# Designing a nanobody against a bacterial Dabb family protein

The target, a bacterial Dabb family protein: MFIHNVYFWLAIGLDNEAIVAFEEGLESLCQSPPVKSGYYGTPADTHRDVVVNNYSYGMVLIFDDKAGQDAYQVGEVHQCFVAQHMSKWERVVVYDIQTQ

The starting nanobody: QVQLQESGGGLVQPGGSLRLSCAASGSILSFFGAGWYRQTPGNQRELVATINSYGIIEYADSLKGRFTISRENAENTVYLQMNSLKPEDTAIYYCKYLILIEPSEAHAYWGQGTQVTVSS

Computed backbone of the complex, before any changes:
């Protein structure tokens, strides 16, 4: 499996409508082909020193393989998501996992 | 380090035009996107226009048809053409780049702002 992890830090002062639109965008990515399974959320209430919990949203997309992730990256849903929402981002970090 | 330099602001009469430019320099791996925002005193920065690395453009609905964003890839420069300017367009205009500075990590960088004043 290929697991695509993305963490977003959003701009301060976004109104509720902008936040709702961003969440709907994340939902659309999670449901878009060729994503096998997708999940998004906010930081869990965990506080060990090694836990990063200062991001706004995290998203996990699971693909069968890297080819699926490559197709997602150039896909229309992903490109529209970036166009519609990148104005809201102050920082984005990606971790890609290839399972053993 | 990434630095943004904005230019092209100033004073203009209603109905006039201005062209803003924003040049990025420094240690840049790649562009994710760029855009223009504006701010009046006491208010949050509001979106004017964005362009991403695929060339997809978004405008604020109220500015559609009057403003045009474009990008010059060879010079790492983004432009905002502003036509049919109105007094309500008076604001400080900021450019923003979302740029990869390291693999897997993108950051937003903001210009210092350029004043646009449309006097009635």
């Amino acid at each position: 499996m290929f697991i695509h992890n993305v963490y977003f830090w959003l701009a301060i002062g976004l109104d509720n409508e902008a936040i709702v639109a961003f969440e709907e965008g994340l939902e659309s990515l999670c449901q878009s082909p060729p994503v096998k399974s997708g999940y998004y959320g906010t930081p869990a209430d965990t506080h060990r020193d090694v836990v990063v919990n200062n991001y706004s949203y995290g998203m996990v997309l699971i693909f069968d393989d890297k080819a699926g992730q490559d197709a997602y990256q150039v896909g229309e849903v992903h490109q529209c998501f970036v166009a519609q929402h990148m104005s809201k981002w102050e920082r984005v970090v990606v971790y890609d996992i290839q399972t053993q | 380090q990434v630095q943004l330099q904005e230019s092209g602001g100033g004073l203009v009469q209603p109905g006039g035009s201005l062209r803003l430019s924003c040049a990025a320099s420094g240690s840049i791996l790649s562009f994710f996107g760029a855009g223009w925002y504006r701010q009046t005193p006491g208010n949050q920065r509001e979106l004017v226009a964005t362009i991403n690395s695929y060339g997809i453009i978004e405008y604020a609905d109220s500015l559609k048809g009057r403003f045009t964003i474009s990008r010059e890839n060879a010079e790492n420069t983004v432009y905002l053409q502003m036509n049919s300017l109105k007094p309500e367009d008076t604001a400080i205009y900021y450019c923003k780049y979302l740029i990869l500075i390291e693999p897997s990590e993108a950051h937003a960088y903001w210009g210092q702002g350029t004043q646009v004043t449309v006097s009635s």

The site spans a target helix carrying Q79, A83, M86 and S87, loop residue W89, and a strand running from E90 to V94. The nanobody's CDR2 rests on the helix, while CDR3 pairs with the strand through backbone hydrogen bonds.

All structures and binding outcomes here are computed predictions, with no measurement behind them. Numbering is sequential along each chain, not by an antibody scheme. Each variant changes the best nanobody so far, called the template, and is compared with it.

## I56F and S104H

What do rings at these CDR2 and CDR3 positions do? Predicted binding is about the same, so the template stays. I56 touches target Q79 and A83, whereas F56 touches Q79 and C80. H104 only grazes the strand, losing serine's backbone bond to target V94.

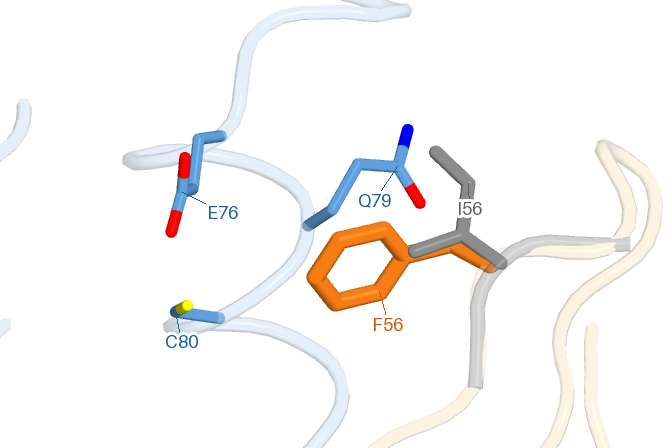
I56F near target E76, Q79 and C80, with the old binder laid onto the new pose (old side chain gray, new orange, target blue). Here and below, any dashes link polar atoms that lie close in one sampled model; the text counts only contacts that most of the models share.

## N52L and S104M

How do two hydrophobic replacements fare? The predicted effect is negative. In the template, N52 lies against target M86 and S104 bonds to target V94. The variant cannot be placed reliably, so the cause is unclear.

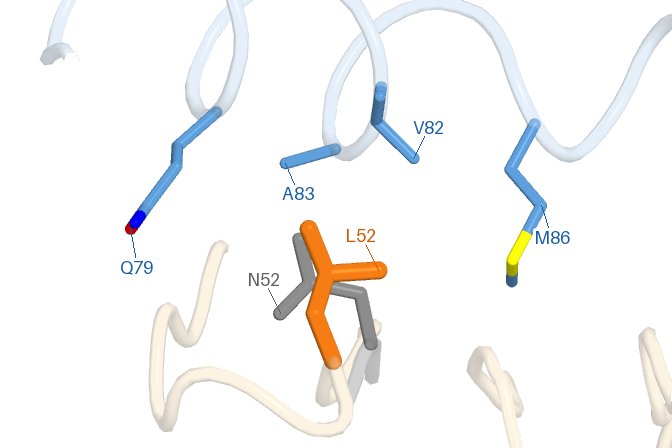
N52L beside target Q79, V82, A83 and M86.

## I56V, L98F and H107Y

What follows from trimming CDR2 and adding aromatic bulk to CDR3? This variant is predicted to bind more weakly. The original residues touch target Q79 and A83 (I56), W89 (L98) and R91 (H107). With no dependable pose, none can be singled out.

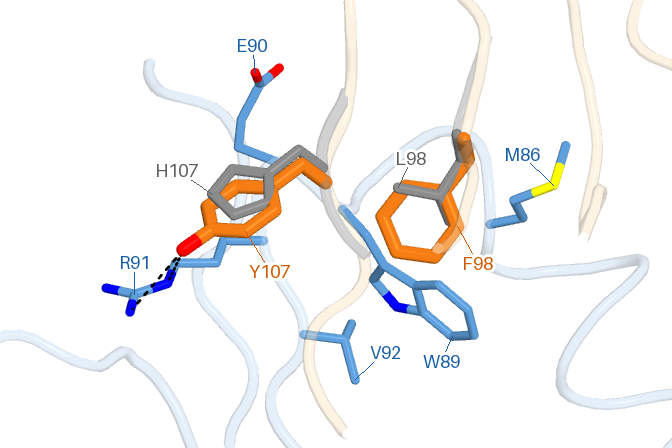
L98F and H107Y near target M86, W89 and R91.

## F32W, S104M and A106K

How does the nanobody respond to larger side chains in CDR1 and CDR3? Weaker binding is predicted. F32 normally rests on target W89, while S104 and A106 pair with target V94 and V92. Lysine may suit the valine surface poorly, but the new placement is uncertain.

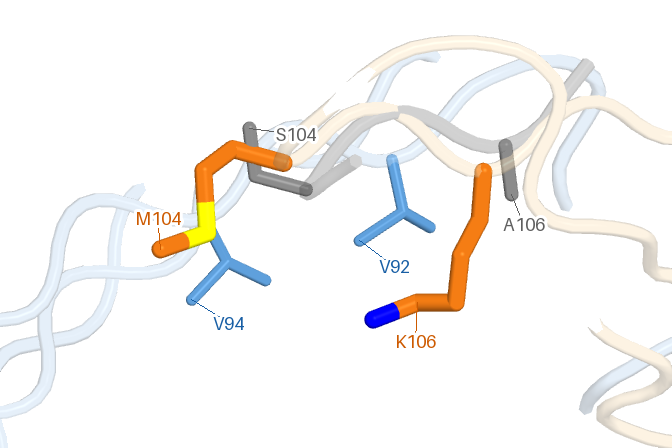
S104M and A106K beside target V92 and V94.

## G33L, I51V and L98Q

What happens with a change in each CDR? The predicted effect is negative, and the binding geometry is unresolved. G33 and I51 only brush target M86 in the template. Polar glutamine may be a poorer partner than L98 for target W89.

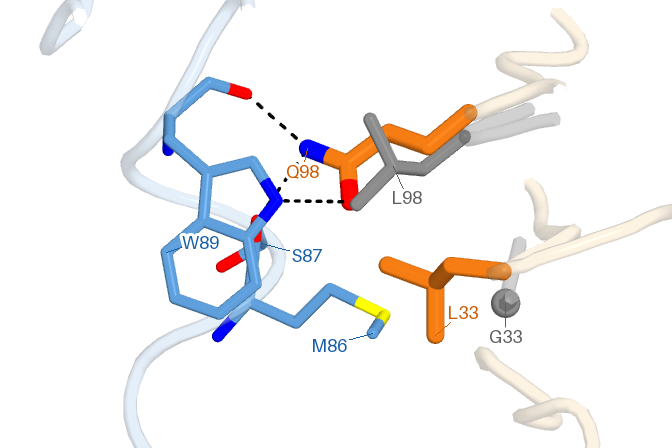
L98Q and G33L near target M86, S87 and W89.

## Y54N and A108T

What about two small polar replacements? The pair is predicted to bind more weakly, with no trustworthy pose. Y54 in CDR2 skims target Q73 and Q79. A108 in CDR3 both touches target E90 and bonds to its backbone, so threonine's branch might crowd that pairing.

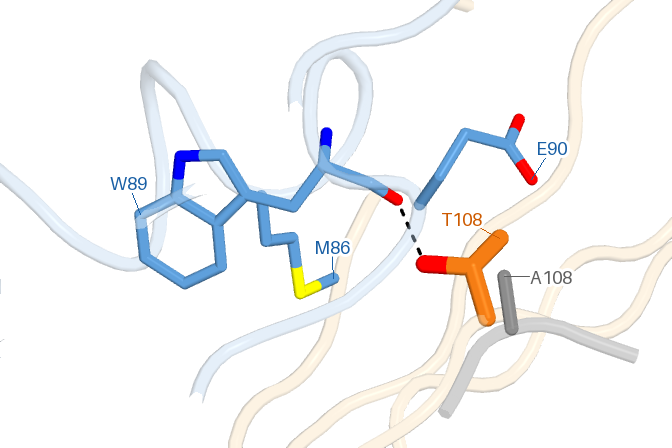
A108T near target M86, W89 and E90.

## F32Q, K96R and S104R

How do a glutamine and two arginines affect the interface? The predicted effect is neutral, and the template stays. Q32 gives up F32's contact with target W89, and R104 loses the bond to target V94. K96 in CDR3 bonds to the backbone of target S87 and W89 and forms a salt bridge with E90. R96 bonds to target M86 and W89 instead, without the bridge. These losses leave the even result unexplained.

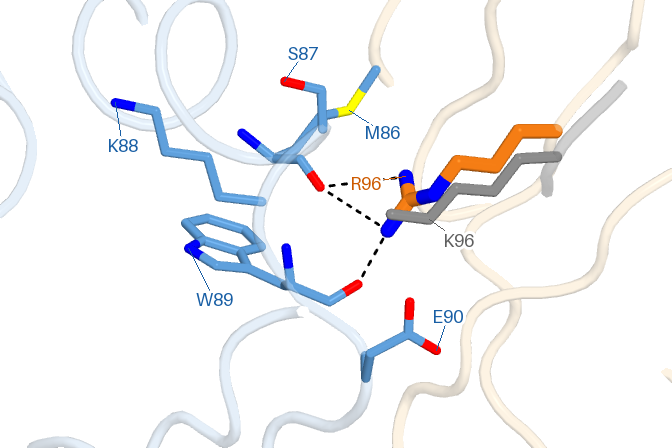
K96R beside target M86, S87, W89 and E90.

## E58V and H107R

What comes of removing an acid from CDR2 and adding arginine to CDR3? The predicted effect is positive, and this variant becomes the template. E58 barely reaches target A83 and Q84, whereas V58 settles on A83, plausibly a better hydrophobic match. R107 keeps histidine's contact with target R91 but brings like charges together. Neither change is tested alone.

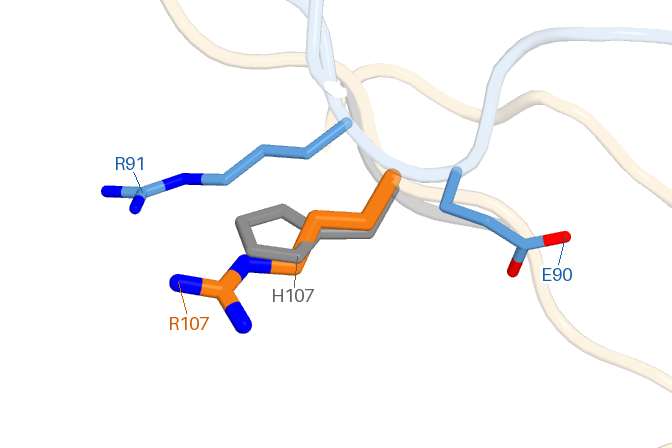
H107R beside target E90 and R91.

## T50Y, L98R and A106E

How do a tyrosine and two new charges fare? Much weaker binding is predicted. The template's T50, L98 and A106 meet target M86, W89 and V92, respectively. Bulk or charge could disturb these largely nonpolar partners, though no reliable pose confirms it.

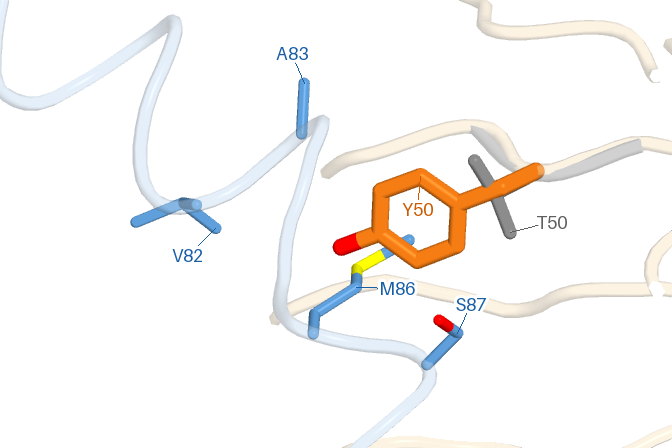
T50Y near target V82, A83, M86 and S87, with the variant laid onto the earlier design's pose.

## I51Y, N52W and Y54F

What does a more aromatic CDR2 do? The predicted effect is strongly negative. In the template, I51 grazes target M86, N52 rests on it, and Y54 touches target Q79. The variant's position is uncertain, but tryptophan may be too large to sit against the helix.

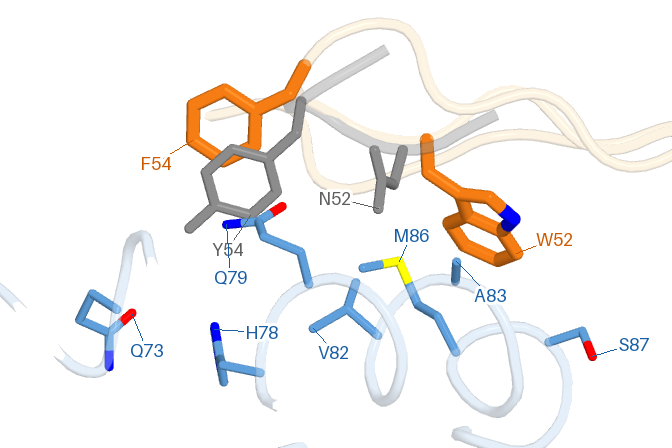
N52W and Y54F near target Q73, Q79, V82 and M86.

## N52S and I56V

And what of smaller side chains in CDR2? This variant is predicted to bind more weakly. S52 trades contact with target M86 for a hydrogen bond to Q79, and V56 keeps target Q79 but loses A83.

Elsewhere, Y54 gains target Q73 and V74, and K96 leans on target S87. However, K96 loses its salt bridge to target E90, and framework residues W110 and Q44 lose hydrogen bonds to target E90 and G13. The losses may outweigh the gains.

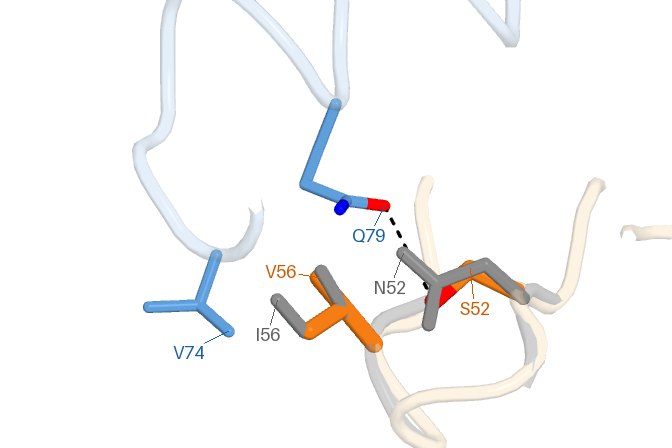
I56V and N52S near target V74 and Q79, with the old binder laid onto the new pose.

## N52T, L98M and A106I

How do threonine in CDR2 and two hydrophobic swaps in CDR3 compare? Predicted binding is essentially unchanged, so the template stays. T52 shifts from target M86 to V82 and A83, while M98 reaches target M86 as well as W89. I106 preserves the backbone bond to target V92. The added packing may offset the loss of K96's salt bridge to target E90.

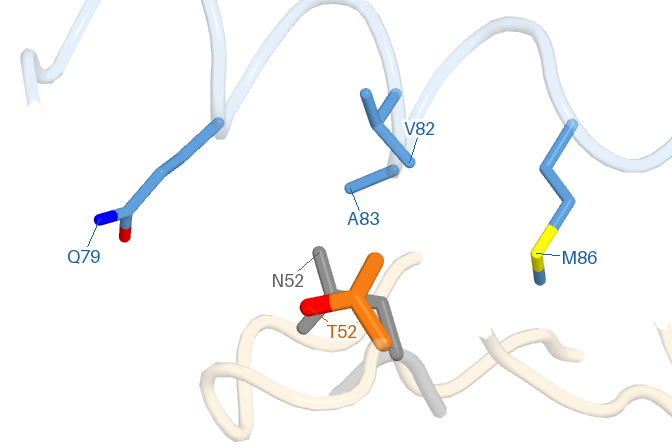
N52T beside target Q79, V82, A83 and M86.

## N52W, R107N and A108K

What if tryptophan enters CDR2 while CDR3's positive charge moves along one position? The predicted effect is strongly negative, and no convincing pose emerges. The original residues touch target M86, R91 and E90, respectively. N52W recurs in a poor variant, which fits crowding without proving it.

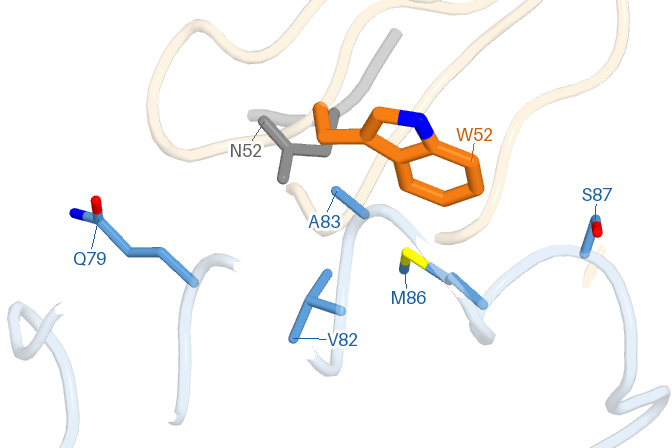
N52W near target Q79, V82, A83, M86 and S87.

## I56V and V58D

What do a shorter side chain and an acid do against the helix? Weaker binding is predicted. V56 still touches target Q79 and A83, and D58 still touches A83. N52 gains target V82 and L98 gains target M86, but W110 loses its bond to target E90. Aspartate probably suits alanine less well than valine does, though I56V may also contribute.

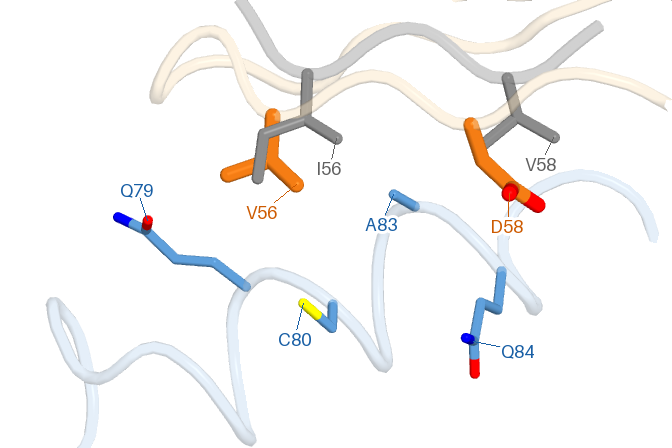
I56V and V58D beside target Q79, C80, A83 and Q84.

## K96Y, A106Q and R107W

How does CDR3 fare with two aromatics and a glutamine? The variant is predicted to bind far more weakly and cannot be positioned with confidence. Tyrosine cannot reproduce K96's salt bridge to target E90 and is unlikely to match its backbone bonds. Disturbing A106 and R107, beside target V92 and R91, could also matter.

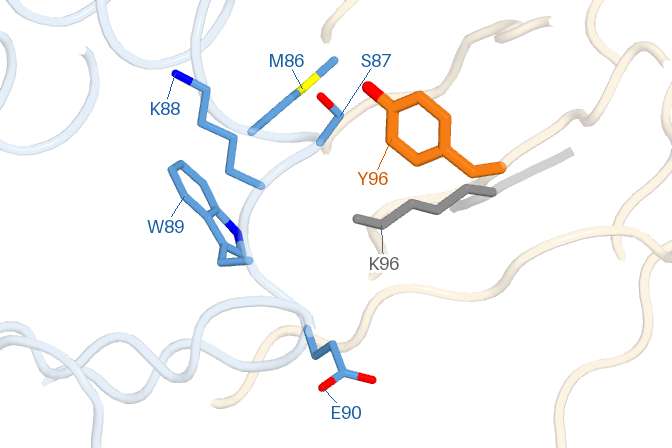
K96Y near target M86, S87, W89 and E90.

## E105R and R107S

What happens when the CDR3 charges along the strand are rearranged? The predicted effect is strongly negative. In the template, E105 forms a salt bridge with target R91 and touches V93, while R107 also lies against R91. Reversing the charge at 105 probably turns attraction into repulsion, though the pose is too uncertain to show it.

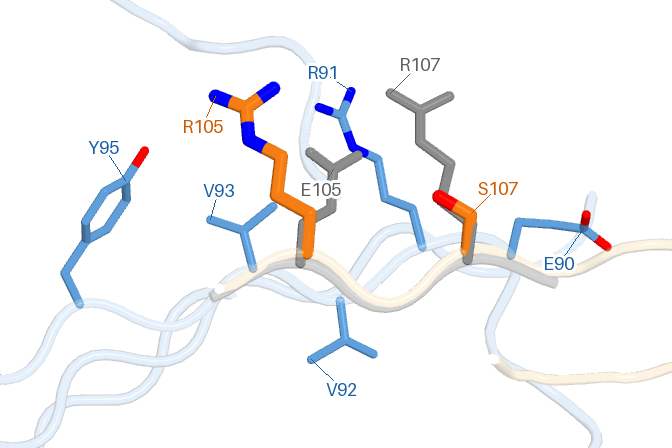
E105R and R107S near target E90, R91 and V93.

## E102S, S104T and A106I

What do a serine and two branched residues do in CDR3? This variant is predicted to bind much more tightly and becomes the template. Neither E102 nor S102 makes lasting target contact. T104 keeps the backbone bond to target V94, and I106 adds side-chain packing to its bond with target V92. Elsewhere, L47 and T50 gain target S87, L98 gains target M86, and I56 loses target Q79.

Threonine and isoleucine branch at the beta carbon and favor strands, so they may steady the pairing. A106I also appeared in a neutral variant, however, and the credit belongs to the combination.

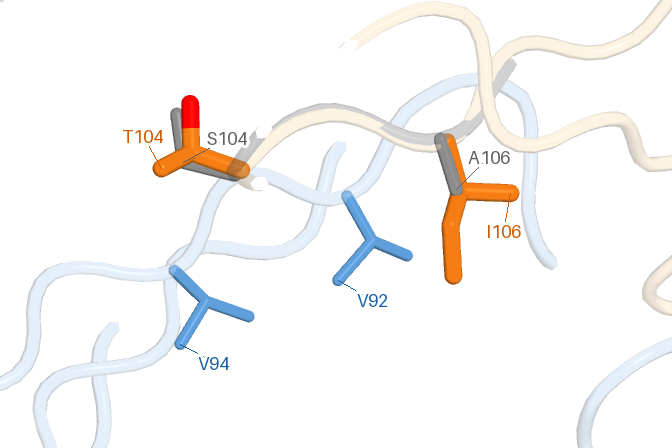
A106I and S104T beside target V92 and V94.

## T50I and T104V

What happens when two threonines give way to nonpolar branched residues? The predicted effect is negative. I50 touches target M86 and S87 just as T50 does, and V104 retains the bond to target V94. The contacts do not explain the decline, although one or both hydroxyls may matter.

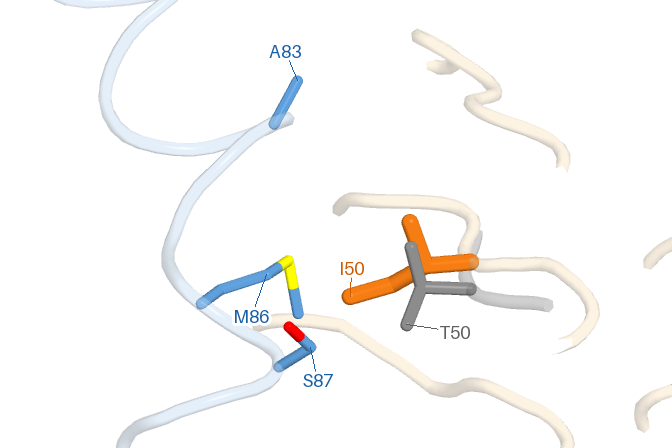
T50I beside target A83, M86 and S87.

## F32Y, I51V and A108F

How do two aromatic replacements and a shorter side chain at 51 fare? Far weaker binding is predicted, with no credible pose. In the template, F32 rests on target V82 and W89, I51 skims target M86, and A108 pairs with target E90. As with threonine and lysine, phenylalanine may be too large for position 108.

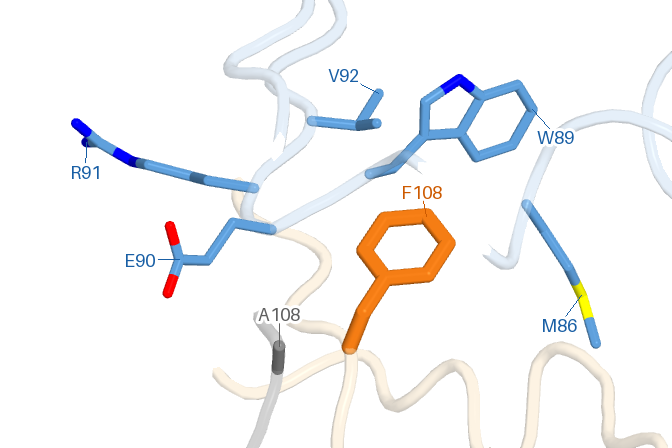
A108F near target M86, W89, E90 and R91.

## The resulting nanobody

The best design overall: QVQLQESGGGLVQPGGSLRLSCAASGSILSFFGAGWYRQTPGNQRELVATINSYGIIVYADSLKGRFTISRENAENTVYLQMNSLKPEDTAIYYCKYLILISPTEIRAYWGQGTQVTVSS

It carries E58V, E102S, S104T, A106I and H107R and is predicted to bind much more tightly than the starting nanobody. Confidence in its modelled interface is moderate.

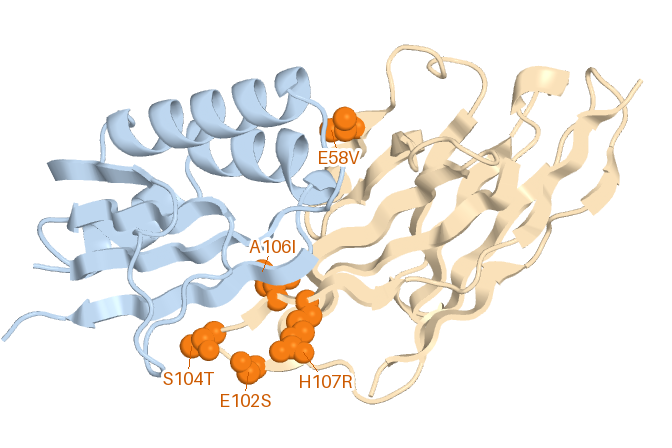
The final complex, with the target pale blue, the binder pale orange and side chains that differ from the start as orange spheres.

## What this target wants from a binder

Along the target strand, the predictions favor backbone pairing of binder T104, I106 and A108 with V94, V92 and E90. Branched residues suit 104 and 106, with threonine at 104, and 108 appears best kept small. An acid at binder 105 complements target R91, while binder K96 and W110 engage target E90. R107 is accommodated despite its like charge with target R91.

Around the helix and loop, the predictions favor hydrophobic cover: binder I56 and V58 on target A83, and binder F32 and L98 on target W89. Compact T50 and N52 fit against target M86, while framework Y37 and L47 hold target S87.

The predictions discourage large aromatics at binder positions 50 and 52, an acid at 58, glutamine or arginine at 98, charge at 106, charge reversal at 105 and bulk at 108. Every variant combines changes, so each preference remains an inference.